Researcher: How does a binder grip a surface that mixes acidic side chains with arginines and aromatic rings, spread over helices and strands? Any charge it covers gives up water and needs a partner in return. That is the problem posed by this site on a bacterial ABM domain-containing protein.

The target is: MAYTYVWEYLVAPDKVGLFQRGYGPSGEWAELFRRAPGYLRTELHRDLSNPLRFLTVDYWQSRGDWEAFRARFSSEFEELDARGEKLTTRETEIGRFELAE

The starting nanobody is: DVQLVESGGGLVHPGGSLRLSCAASGRTDIIHSMGWFRQAPGKDREFVAAIRLSRGTTYYADSVQGRFTISRDNDKNSVYLQMNSLKPEDTAVYYCAASRTKTPSAVQGDYDYWGRGTQVTVSS

A model of the two together, with the target as the first chain:
Amino acid sequence: MAYTYVWEYLVAPDKVGLFQRGYGPSGEWAELFRRAPGYLRTELHRDLSNPLRFLTVDYWQSRGDWEAFRARFSSEFEELDARGEKLTTRETEIGRFELAE
Amino acid sequence: DVQLVESGGGLVHPGGSLRLSCAASGRTDIIHSMGWFRQAPGKDREFVAAIRLSRGTTYYADSVQGRFTISRDNDKNSVYLQMNSLKPEDTAVYYCAASRTKTPSAVQGDYDYWGRGTQVTVSS
Repeated sequence: MAYTYVWEYLVAPDKVGLFQRGYGPSGEWAELFRRAPGYLRTELHRDLSNPLRFLTVDYWQSRGDWEAFRARFSSEFEELDARGEKLTTRETEIGRFELAE
Repeated sequence: DVQLVESGGGLVHPGGSLRLSCAASGRTDIIHSMGWFRQAPGKDREFVAAIRLSRGTTYYADSVQGRFTISRDNDKNSVYLQMNSLKPEDTAVYYCAASRTKTPSAVQGDYDYWGRGTQVTVSS
């Protein structure tokens, strides 16, 4: 069933615009994910109390589709991840979820 | 669940070396950084070193910079602490810690999982 994971980011104050462009639903991450079967969408959420804190939520048709993406596009993933690291001061995996009925 | 098991502690003379190991088991896929803390008798636990597992980026306490090296072996879900030029002040219980946070951190509250510790004693 649908597979979802959530990441939390604290973003460097002078990098918020770059972060939002790259991590939003039309950014570089979503463009990469869209090349793989089973990608559904990305949401980017900004904390109302801390403008440097964001959550990303990525949606896939299945965990298997996400695992296949990671195997096939591992170099492209690592390149984007390395660039994104320079925009953030903290990156935390909140959790992995499946659709509940 | 994640379990962390330290090994490699022991007694060594000043100037000597030891290598600590920490093996992670269980749900290791949610661990993104690991580190070492230490606690001497009567003192607070203090940061030693930490490493980002994905790229190997390291961070060290000032007191160990240049003498200690943290490294990882992702195939074995393990991290290591090579301790050189040991001093009596390095005597402590050394704890392995792991975090869902990628960024290496000196803040013990950032770590979600802890080992039981291994004793290191530096004595004449």

Modeller: All structures and binding outcomes here are computed predictions, not measurements. Numbering is sequential along each chain, with no antibody scheme. Each mutant is built on and compared with the template, meaning the best design so far.

Researcher: Give a verdict on the binder substitution K102Y: tighter, looser or the same?

Modeller: Far looser, by prediction. In CDR3, K102 lies against target W7 and E91, forms a salt bridge with D81 and makes a backbone-to-backbone hydrogen bond with E91. The mutant has no reliable pose, but losing a positive charge beside two acids is a plausible cause.

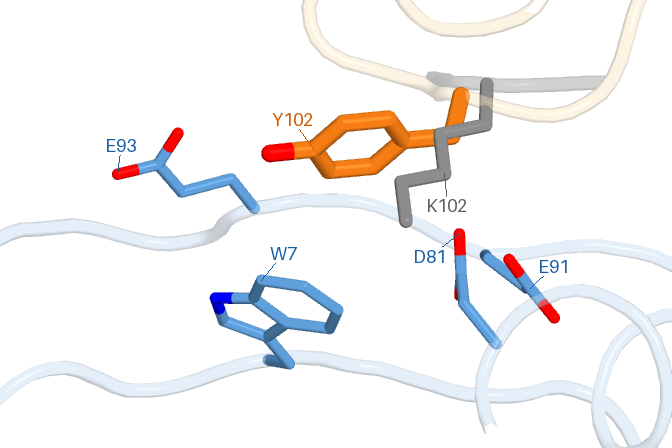
K102Y near target W7, D81, E91 and E93, with the old side chain gray, the new one orange and target residues blue. In every panel, a dashed line is a polar contact in that particular model; the text follows the consensus of the predictions, so the two can differ.

Researcher: Is D110E an upgrade over the template?

Modeller: No, it's a predicted sideways move, so the template stays. Either acid at this CDR3 position pairs with target R90, suggesting that extra length adds little. Binder I30 also gains contact with target R96.

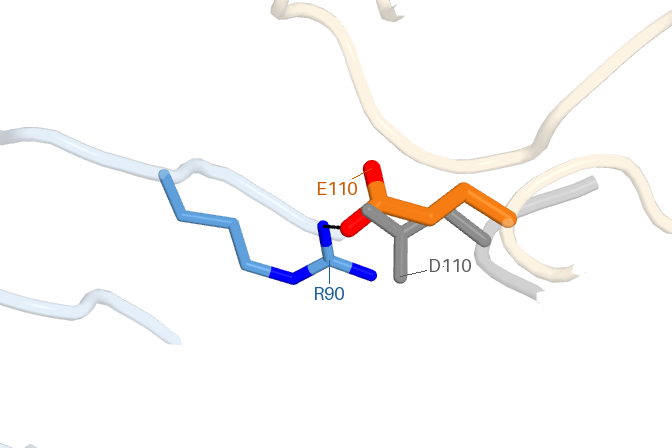
D110E beside target R90.

Researcher: Characterise the outcome of I30D, R55S and K102R together.

Modeller: Improved predicted binding, making this the template. In CDR1, I30 only grazes target E93 and R96, whereas D30 forms a salt bridge with R96, though close to the like charge of E93. In CDR2, S55 gives up arginine's bridges to target D81 and E85 and rests against D81 and A82. R102 keeps lysine's contacts and adds a bridge to target E91.

Binder S54 and T57 gain hydrogen bonds to target D81 and E85, while binder R100 and T101 lose theirs to the target's T92 to I94 stretch. This mutant alone cannot apportion the credit.

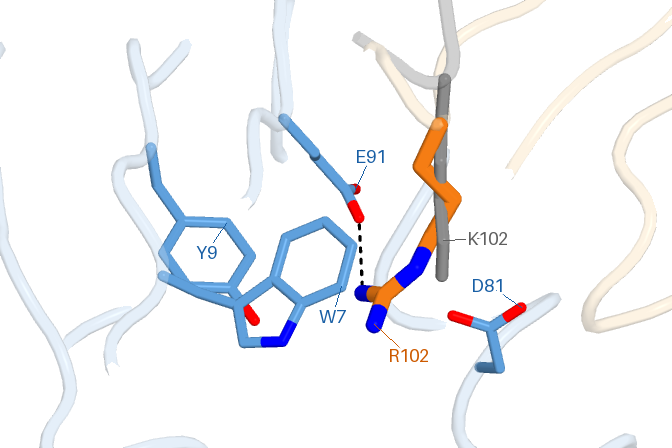
K102R among target W7, Y9, D81 and E91.

Researcher: What's the binding verdict on H32W?

Modeller: Indifferent: no real change is predicted, and H32 stays. Both rings at this CDR1 position lie against target W7 and E93. Histidine's hydrogen bond to E93 disappears, as does binder T57's to target E85; perhaps the larger ring compensates.

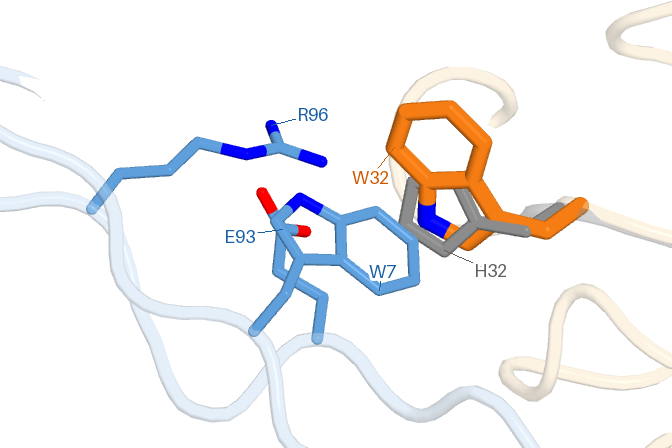
H32W near target W7, E93 and R96.

Researcher: Is I31T likely to strengthen binding?

Modeller: No, it's predicted to weaken it. Neither side chain touches the target steadily, and binder S55 even gains a hydrogen bond to target E85, so the contacts don't explain this. Isoleucine may support the shape of CDR1.

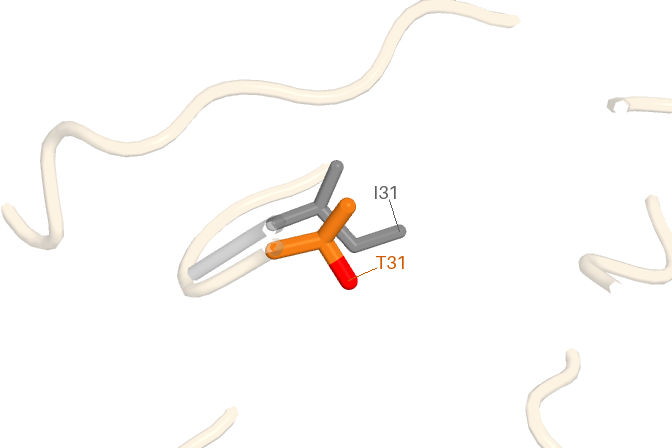
I31T, with no target residue close enough to draw.

Researcher: Sort R102I into a bin: stronger binder, weaker binder or no change.

Modeller: A much weaker binder, as modelled, with no dependable pose. Isoleucine is short, branched and neutral, so it cannot reproduce arginine's salt bridges to target D81 and E91.

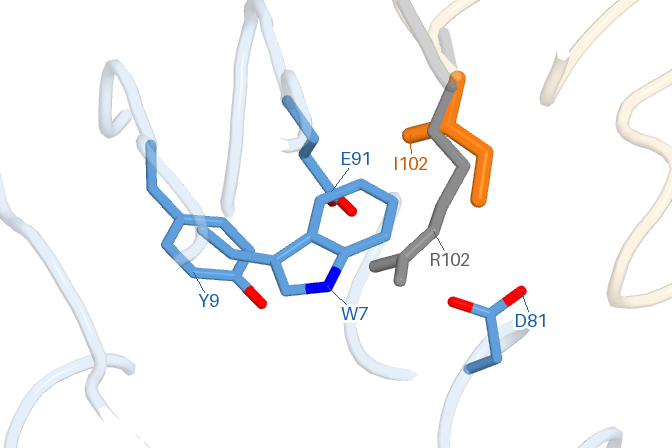
R102I among target W7, Y9, D81 and E91.

Researcher: Does T101H make binding tighter, looser or the same?

Modeller: Tighter in the predictions, and it joins the template. In CDR3, threonine touches and hydrogen-bonds to target R90. Histidine lies against both R90 and T92 and hydrogen-bonds to T92 instead. Its polar ring probably helps by covering more of the strand.

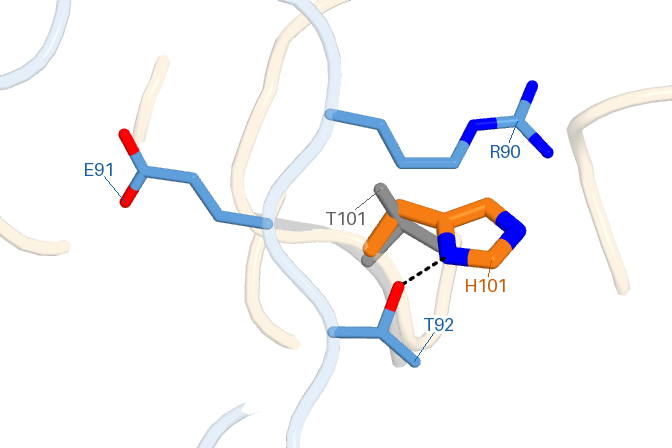
T101H beside target R90, E91 and T92.

Researcher: Are S55Y, T57F and H101F together an upgrade?

Modeller: No, they're a large predicted downgrade, and the complex cannot be placed with confidence. In the template, S55 nestles against target E78, D81 and A82, while binder T57 and H101 hydrogen-bond to target E85 and T92. Phenylalanine side chains cannot make those bonds, and tyrosine may crowd the helix, but the effects aren't separated.

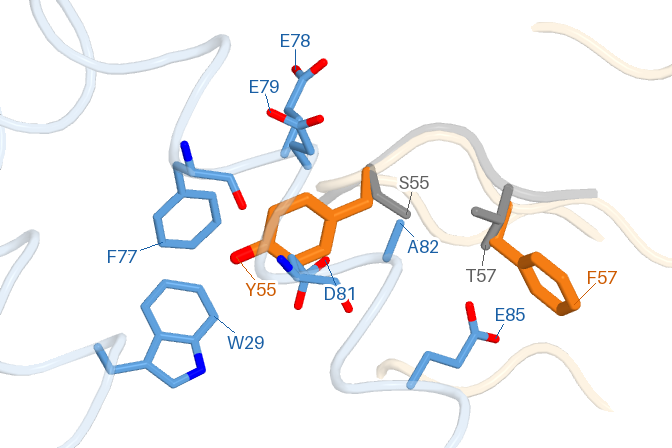
S55Y and T57F laid onto the template's pose, near target E78, D81, A82 and E85.

Researcher: Characterise D110E on this newer template.

Modeller: Computed binding is unchanged, so D110 stays. The salt bridge to target R90 again forms with either acid.

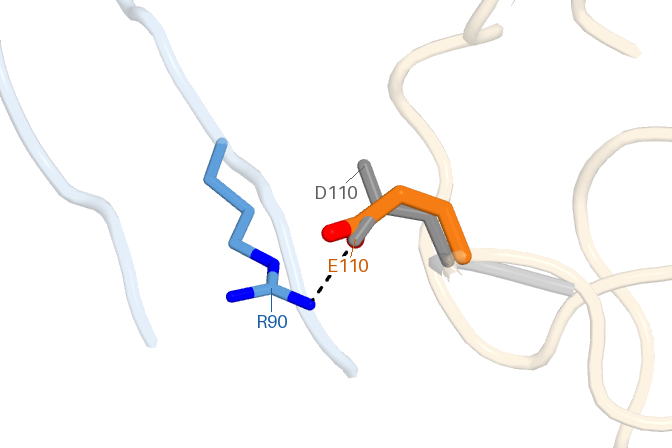
D110E with target R90.

Researcher: What's the verdict on R102K?

Modeller: Unfavorable: weaker predicted binding. Lysine keeps the packing, the backbone bond and the bridge to target D81. It lacks arginine's bridge to target E91 and the hydrogen bond to Y9 seen in this template, and binder S55 loses touch with target E78. This reversal isolates arginine's benefit, which probably comes from its broad guanidinium group reaching several partners at once.

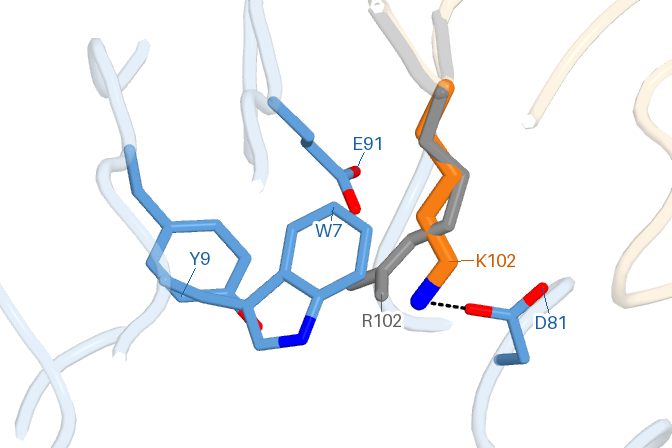
R102K among target W7, Y9, D81 and E91.

Researcher: Are D29Q, S54V and R102Y together likely to strengthen binding?

Modeller: No, they're expected to weaken it greatly, and no trustworthy pose emerges. They remove the CDR1 charge that pairs with target R63, the CDR2 hydroxyl by target D81, and the arginine bridging D81 and E91. Tyrosine at binder position 102 also fares badly alone, so the other two substitutions can't be judged.

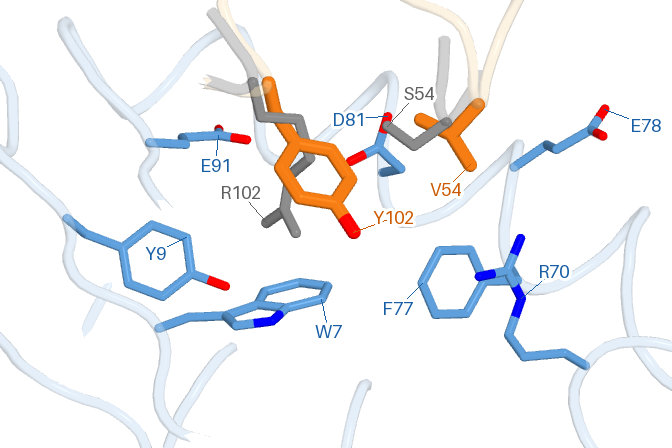
R102Y and S54V near target W7, Y9, F77, D81 and E91.

Researcher: Where does R52L fall: stronger, weaker or no change?

Modeller: Far weaker, by prediction, with no settled pose. From CDR2, R52 forms salt bridges with target D81, E85 and E91. Leucine presumably leaves that acidic cluster short of a countercharge.

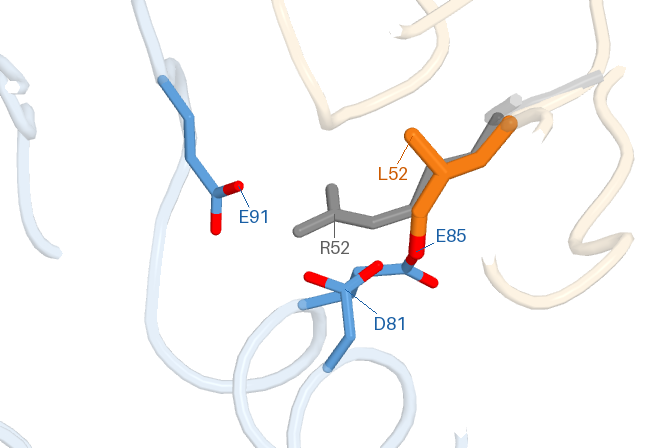
R52L facing target D81, E85 and E91.

Researcher: Tighter, looser or the same for S55F?

Modeller: Much looser, as computed, and the binding geometry becomes uncertain. Serine sits against the target helix at E78, D81 and A82, where a phenyl ring probably lacks room. The starting arginine is large too, but it is flexible and can pair with the acids.

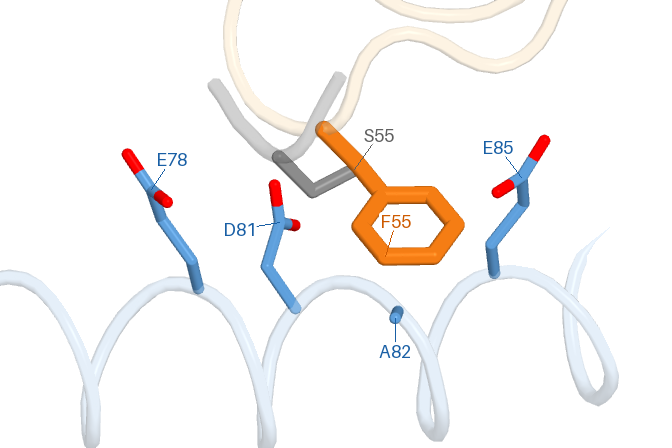
S55F beside target E78, D81, A82 and E85.

Researcher: Is the combination of H32K, R102Y and T103V an upgrade?

Modeller: No, it's a steep predicted downgrade without a credible pose. The binder gives up the ring against target W7 and E93, the arginine bridging D81 and E91, and the hydroxyl of its own T103, a CDR3 residue that hydrogen-bonds to the target's E91 backbone. Any of these could contribute.

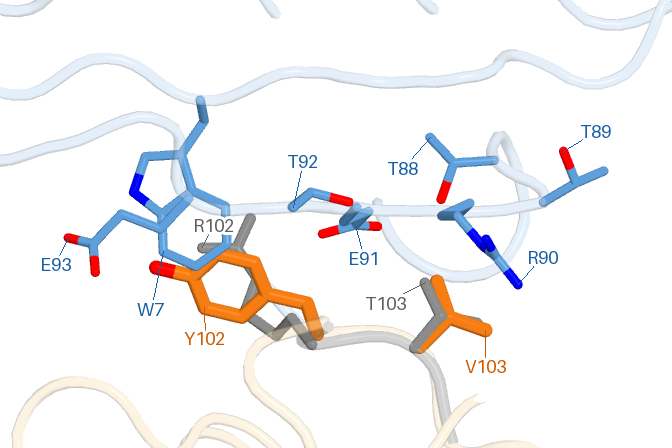
R102Y and T103V laid onto the template's pose, near target W7, R90, E91 and T92.

Researcher: Characterise the outcome of H32V.

Modeller: Severely impaired binding is predicted, with no reliable placement. Histidine touches target W7 and E93 and hydrogen-bonds to the latter. Since tryptophan manages without that bond, valine's likelier shortcoming is the lack of a flat ring.

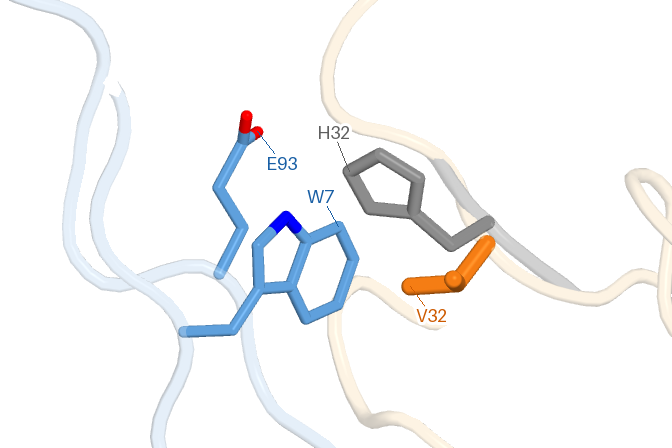
H32V laid onto the template's pose, beside target W7 and E93.

Researcher: What's the verdict on D29Y, S54K and R102L together?

Modeller: Unfavorable: much weaker modelled binding, with the pose unresolved. Tyrosine cannot form the bridge to target R63, nor leucine those to D81 and E91. Lysine might seem to suit serine's partner, target D81, but its own effect is hidden in the combination.

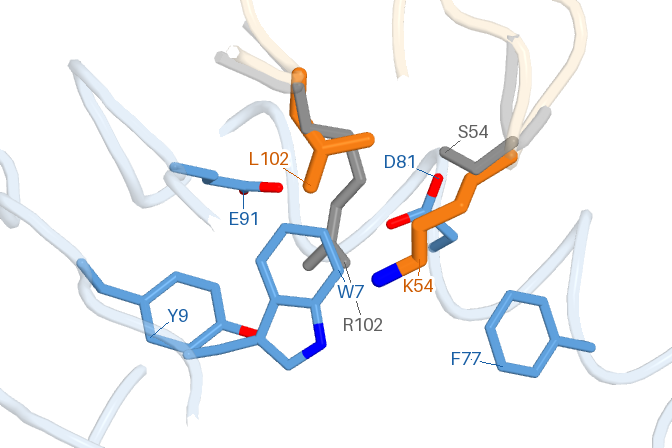
R102L and S54K near target W7, Y9, F77, D81 and E91.

Researcher: Is S55A likely to strengthen binding?

Modeller: Yes, the predictions say so, and it enters the template. Alanine keeps contact with target D81 and A82 but not E78, and binder T103 gains contact with target R90. Serine makes no hydrogen bond to the target in the preceding template, so a methyl group may fit the spot without the cost of stripping water from a hydroxyl.

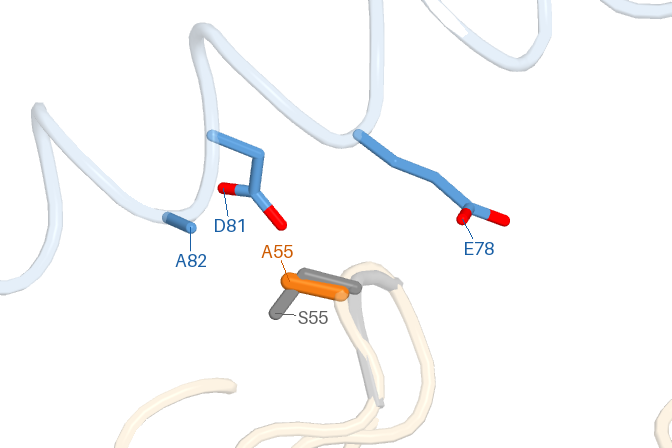
S55A against target E78, D81 and A82.

Researcher: Sort T103F: stronger, weaker or no change.

Modeller: A far weaker binder, by prediction. Phenylalanine spreads over target E85, T88, T89, R90 and E91, but threonine's hydrogen bond to the E91 backbone is gone. Binder D110 also loses its bridge to target R90, and binder Y59 its contact with target E85. Those losses apparently outweigh both the wider contact and binder D30's release from the like charge of target E93.

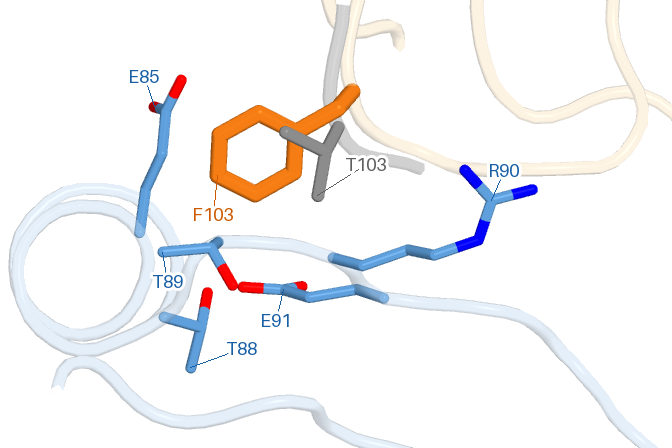
T103F near target E85, T88, T89, R90 and E91.

Researcher: Give a verdict on S54H: tighter, looser or the same?

Modeller: Far looser, as modelled. Histidine trades serine's hydrogen bond to target D81 for one to R70, plus contact with F77. Binder T57 replaces Y59 against target E85, and binder T103 loses contact with target R90. A small donor aimed at D81 seems to suit this spot better.

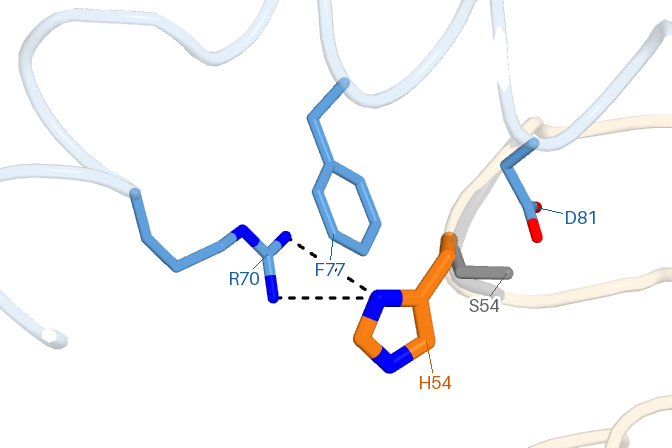
S54H near target R70, F77 and D81.

Researcher: Which design is best overall?

Modeller: The one carrying I30D, R55A, T101H and K102R, which is predicted to bind far better than the start and has a confidently modelled interface.

Its sequence is: DVQLVESGGGLVHPGGSLRLSCAASGRTDDIHSMGWFRQAPGKDREFVAAIRLSAGTTYYADSVQGRFTISRDNDKNSVYLQMNSLKPEDTAVYYCAASRHRTPSAVQGDYDYWGRGTQVTVSS

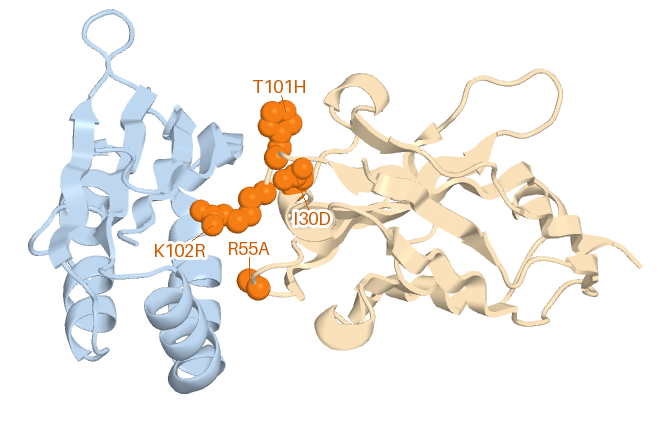
The final complex, with the target pale blue, the binder pale orange and side chains that differ from the start as orange spheres.

Researcher: What does this target want from a binder?

Modeller: The predictions favor arginines at binder positions 52 and 102, serving the target's acidic cluster of D81, E85 and E91. At 102, even lysine falls short. Against the target helix they favor small binder residues: serine at 54 for its hydrogen bond and alanine at 55 for packing.

Along the target strands, they favor a ring at binder position 32, either histidine or tryptophan, with histidine at 101 and threonine at 103 supplying hydrogen bonds. Binder acids at 29, 30 and 110 pair with target R63, R96 and R90 respectively, although the value of the first two is never isolated.

The changes to avoid in the binder are neutral replacements for the two arginines, valine at 32, threonine in place of I31, and rings at 54, 55 or 103.